The target was a PemK/MazF family toxin from a type II toxin-antitoxin system of a Patescibacteria bacterium. Its site consisted of a hydrophobic patch on β-strands, bordered by loops rich in lysine and arginine.

Target sequence: MQNKNIHSSDIWLVSSDPSVGREYVGVRPAVVIQQEFLPEVGGLYTVMLMGSYKQKRWKHDVLVQTSEVNHLRKPTLVKVQHIQSYDVSRFIRKIGMLEDQWFLLIQEYLRSHFGL

Starting binder, a 126-residue nanobody: QVQLVESGGGLVQPGGSLRLSCAASGSITDDTMTGWYRQAPGKQRELVAHIVNEDNINYADSVKGRFTISRDNAKNTVYLQMNSLKPEDTAVYYCNELDLSLDDLDFDNPGDFQSWGQGTQVTVSS

Every structure and binding effect described here was predicted by computation, not measured. Residues were numbered sequentially along each chain, without an antibody scheme. All mutations were made in the binder, always on the current lead, which at first was the starting design.

D103F replaced a CDR3 aspartate that grazed target R73. For this variant, the predicted strength of binding stayed about the same, and the mutation was not kept. In a shifted pose, F103 lay against target L13, while binder D108 lost its salt bridge to target R28. Gains and losses may have cancelled.

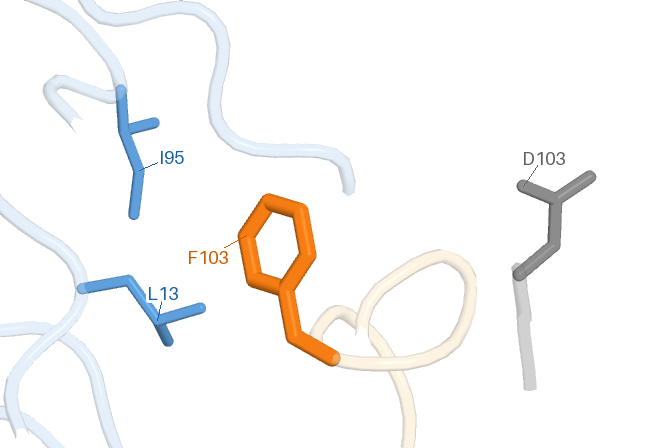
D103F near target L13 and I95, with the old binder laid onto the new pose, the old side chain gray, the new one orange and target residues blue. These views use one predicted model apiece and draw its polar contacts as dashes; the text counts only contacts that most of the models share.

L100M, L102F and F107L exchanged hydrophobic residues in CDR3. L100 had touched target L13, V27 and I92, L102 had a backbone hydrogen bond to target R73, and F107 had rested on target L13, R28 and P29. The binder was expected to bind about as tightly, so the current lead stood. Of the new residues, only M100 held a steady contact, with target I92. The pose moved, and new polar links, including a salt bridge from binder D106 to target K74, perhaps compensated.

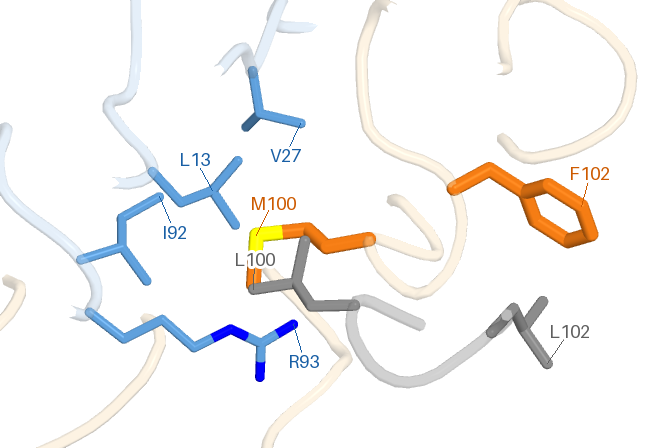
L100M and L102F with target L13, V27, I92 and R93.

N58V, F107W and G111A combined a larger ring at position 107 with changes at the margins, where N58 had brushed target S15, S89 and R90, and G111 target Y24. The modelled complex showed improved binding, and this variant became the current lead. W107 met target R28, P29 and L72, V58 remained peripheral, A111 had no steady partner, and binder D106 paired with target K74. The broad indole plausibly suited this surface, although its contribution was not isolated.

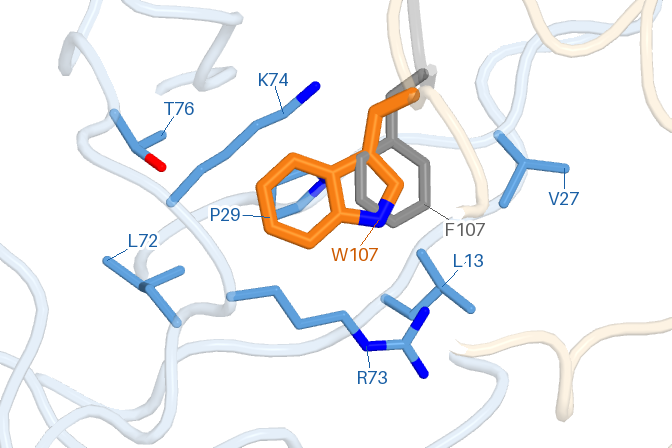
F107W among target L13, V27, P29 and L72.

D31Y, D106W, W107I and D108Q removed that indole and three negative charges. D31 and D106 had formed salt bridges with target R93 and K74, respectively, and D108 had hydrogen-bonded to target S52 and Q55. The computed effect on binding was strongly unfavorable, and the variant was discarded. No reliable pose emerged. Lost attraction to the basic rim was a reasonable explanation, as was lost aromatic packing.

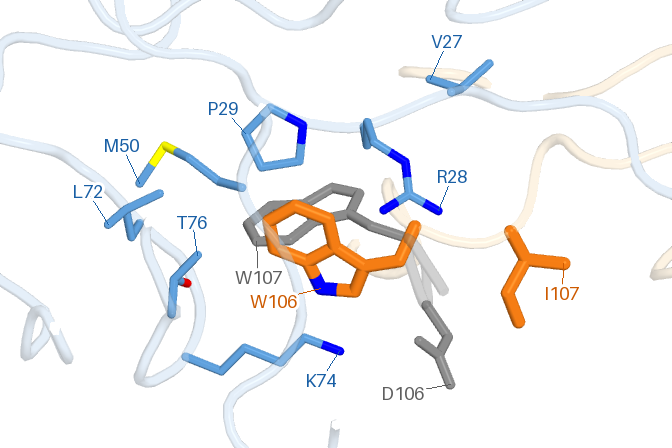
W107I and D106W laid onto the earlier pose, near target R28, P29, L72 and K74.

N56H altered a CDR2 asparagine that hydrogen-bonded to the backbone of target F91. With it installed, the nanobody was predicted to be an inferior binder, and the current lead remained. H56 leaned on target R90 and I92 without that bond, and the salt bridge from binder D106 to target K74 disappeared. The added packing apparently did not repay the losses in this setting.

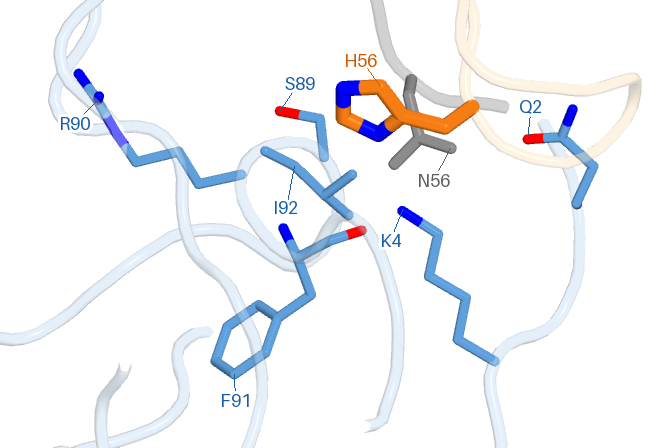
N56H beside target R90, F91 and I92.

V52R, D108T and A111I changed a valine that sat against target I92, the aspartate bonded to target S52 and Q55, and an alanine without steady contacts. For this variant, the predicted strength of binding shrank sharply, and it was set aside. It could not be placed with confidence. Arginine may have been too bulky and too positive for its surroundings, or threonine unable to stand in for the carboxylate.

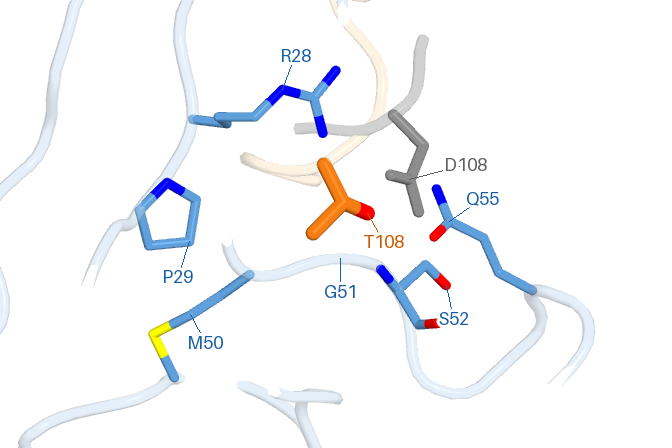
D108T with target R28, S52 and Q55.

D30S and N56H paired the loss of a CDR1 aspartate, which skimmed target R93, with replacement of the asparagine bonded to target F91. The binder was expected to bind less tightly, and neither mutation was adopted. S30 had no steady contact, while H56 touched target I92 and hydrogen-bonded to the backbone of target S89. Framework contacts with target D17 and P18 were lost. Since N56H alone had also fared worse, it was the likelier cause.

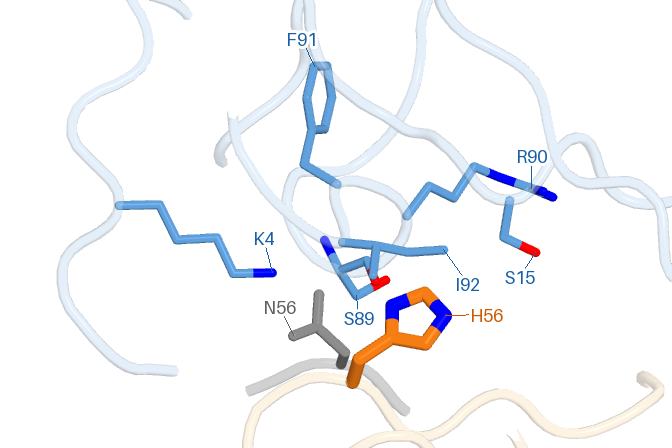
N56H near target S89, F91 and I92.

D30N, N56P and D108L revisited the residues facing target R93, F91 and the S52 loop, respectively. The complex showed severely impaired binding in the prediction, leaving the current lead in place. No trustworthy pose was available to explain this. Proline lacks a hydrogen-bond donor and leucine a polar side chain, so either could have removed a polar anchor.

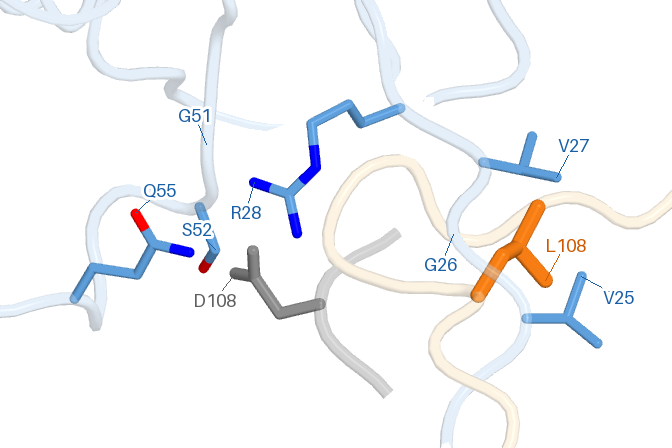
D108L laid onto the earlier pose, near target R28, S52 and Q55.

N56H and P110L replaced the asparagine bonded to target F91 and a CDR3 proline that scarcely reached target V25. The computed effect on binding was favorable, and the pair entered the current lead. H56 packed against target I92, and L110 against target V27. As the pose shifted, binder W107 reached target L13, binder D106 paired with target K54, and binder L105 gained a backbone hydrogen bond to target K74. Because N56H alone had been unfavorable on the same lead, P110L evidently made the difference, perhaps by freeing the loop and adding nonpolar surface. Whether histidine helped in the new pose was unresolved.

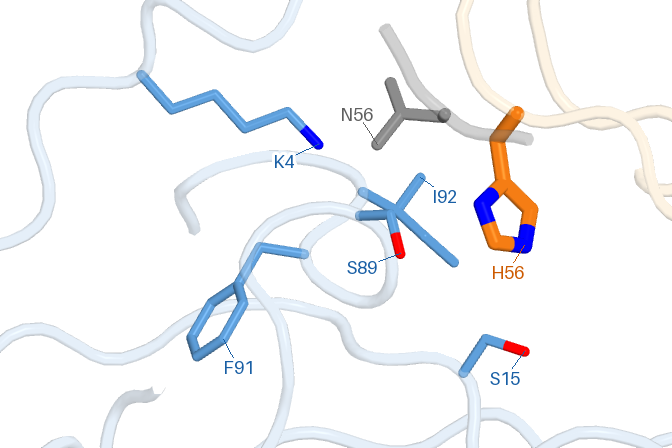
N56H with target S15, S89, F91 and I92.

M33I changed a CDR1 methionine lying on target V25 and V27. With isoleucine installed, the nanobody was predicted to be a superior binder and became the current lead. I33 touched the same valines, so the contacts alone did not explain the gain. A stiffer, β-branched side chain may have given up less freedom on binding.

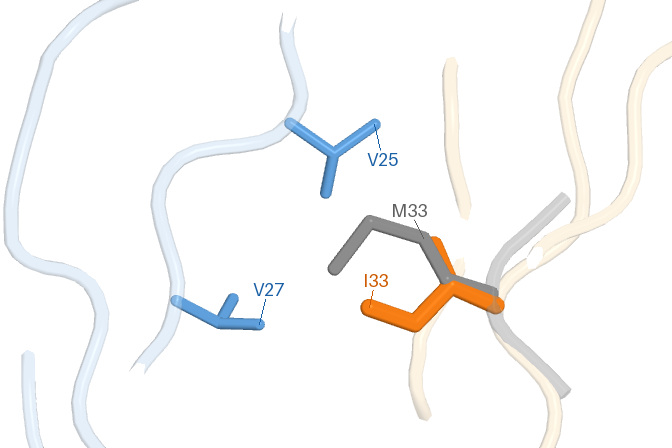
M33I against target V25 and V27.

S101D, D103N and L110M all fell in CDR3, where S101 had rested on target R73, D103 had made a backbone hydrogen bond to target K74, and L110 had covered target V27. For this variant, the predicted strength of binding fell steeply, and it was dropped. No dependable pose was found, and the cause remained uncertain. Moving a charge along the loop or substituting flexible methionine might have disturbed its shape.

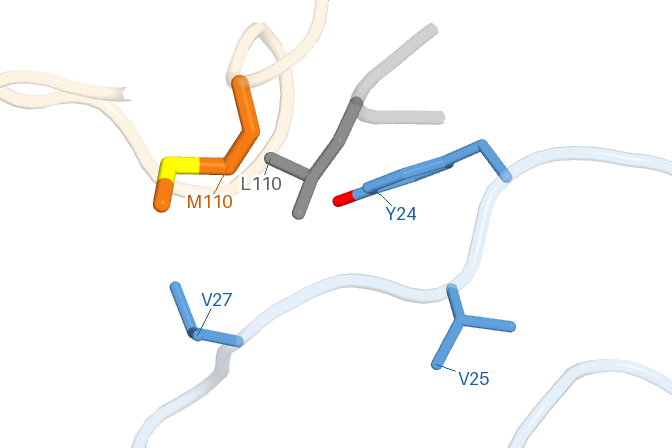
L110M near target Y24, V25 and V27.

D30S and D103P replaced aspartates that made backbone hydrogen bonds to target R93 and K74, respectively. The binder was expected to bind about as tightly, and the current lead was retained. S30 only brushed R93, but P103 preserved the bond to K74, suggesting that this main-chain contact did not need a carboxylate.

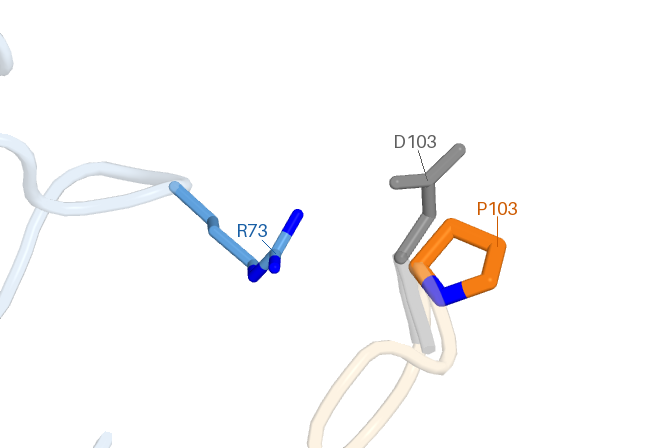
D103P beside target R73.

L100G and D103S removed the leucine side chain covering target L13 and V27 and shortened the residue bonded to target K74. The modelled complex showed greatly impaired binding, and the variant was rejected. Its pose was uncertain. As position 103 had accepted phenylalanine and proline, suspicion fell mainly on glycine, which would both uncover the hydrophobic patch and loosen CDR3.

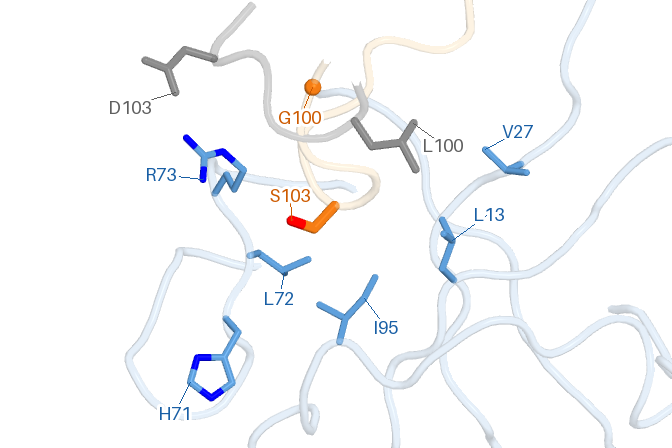
L100G and D103S laid onto the earlier pose, near target L13, V27 and R73.

D30S, T34N, D55E and D103E came together. D30 and D103 had held their backbone bonds to target R93 and K74, whereas T34 and D55 had no steady partners. The computed effect on binding was favorable, and all four passed into the current lead. S30 and E103 kept those bonds, N34 made no steady contact, and E55 just reached target K4. These nearly unchanged contacts neither explained the gain nor singled out a mutation.

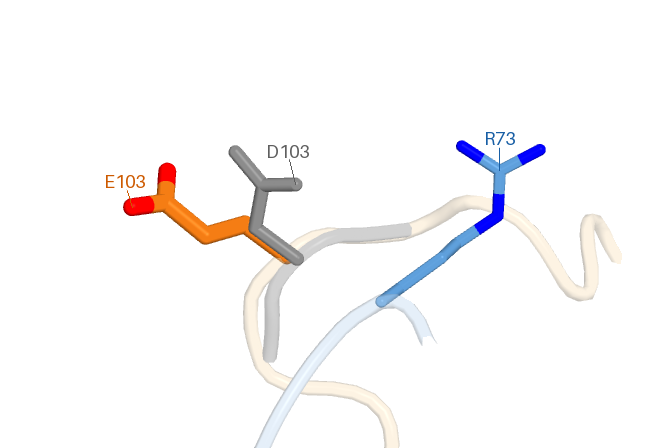
D103E beside target R73.

D31E, H56F, D104Y and D106I spanned all three CDRs. D31 had formed salt bridges with target R73 and R93, and H56 had bonded to the backbone of target S89 and F91. D104 had grazed target K74, and D106 had engaged target S52 and K54. With these mutations installed, the nanobody was predicted to be a far inferior binder and was not kept. No credible pose resulted. Phenylalanine and isoleucine could not supply the polar side-chain bonds of their predecessors, which probably contributed.

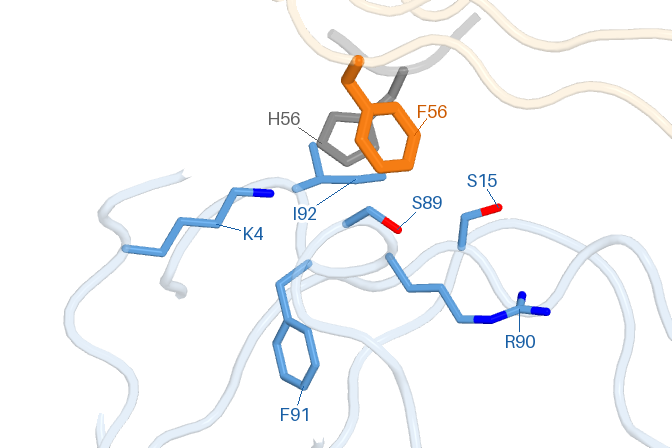
H56F near target S89, F91 and I92.

The best design overall carried D30S, M33I, T34N, D55E, N56H, N58V, D103E, F107W, P110L and G111A. It was predicted to bind far better than the starting nanobody, with a confidently modelled interface.

Final sequence: QVQLVESGGGLVQPGGSLRLSCAASGSITSDTINGWYRQAPGKQRELVAHIVNEEHIVYADSVKGRFTISRDNAKNTVYLQMNSLKPEDTAVYYCNELDLSLEDLDWDNLADFQSWGQGTQVTVSS

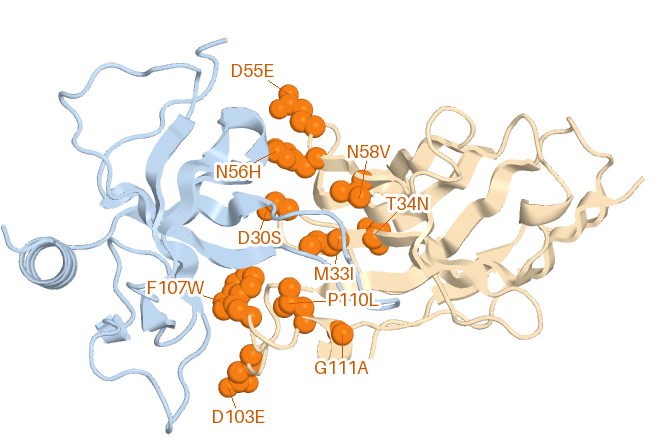
The final complex, with the target pale blue, the binder pale orange and side chains that differ from the start as orange spheres.

Taken together, the predictions favored a binder with a hydrophobic center and an acidic border. At the center, branched aliphatic side chains at binder positions 33, 100 and 110 converged on target V27, while tryptophan at 107 spread over target L13, V27, R28, P29 and G51. The evidence was most direct for I33 and, alongside H56, for L110. At the border, binder D31 paired with target R73 and R93, D106 with target K54, and D108 with target R28 and K54. In CDR2, V52 and H56 covered target I92, and the histidine also bonded to the neighboring target backbone, though it appeared in improved variants only together with L110.

The predictions argued against replacing the aspartates at binder positions 31, 106 and 108, or introducing glycine at 100, arginine at 52, or proline or phenylalanine at 56, although each warning came from combined mutations. The combination of S101D, D103N and L110M was also disfavored. Positions 30 and 103, which bonded through the backbone, left more freedom in the choice of side chain.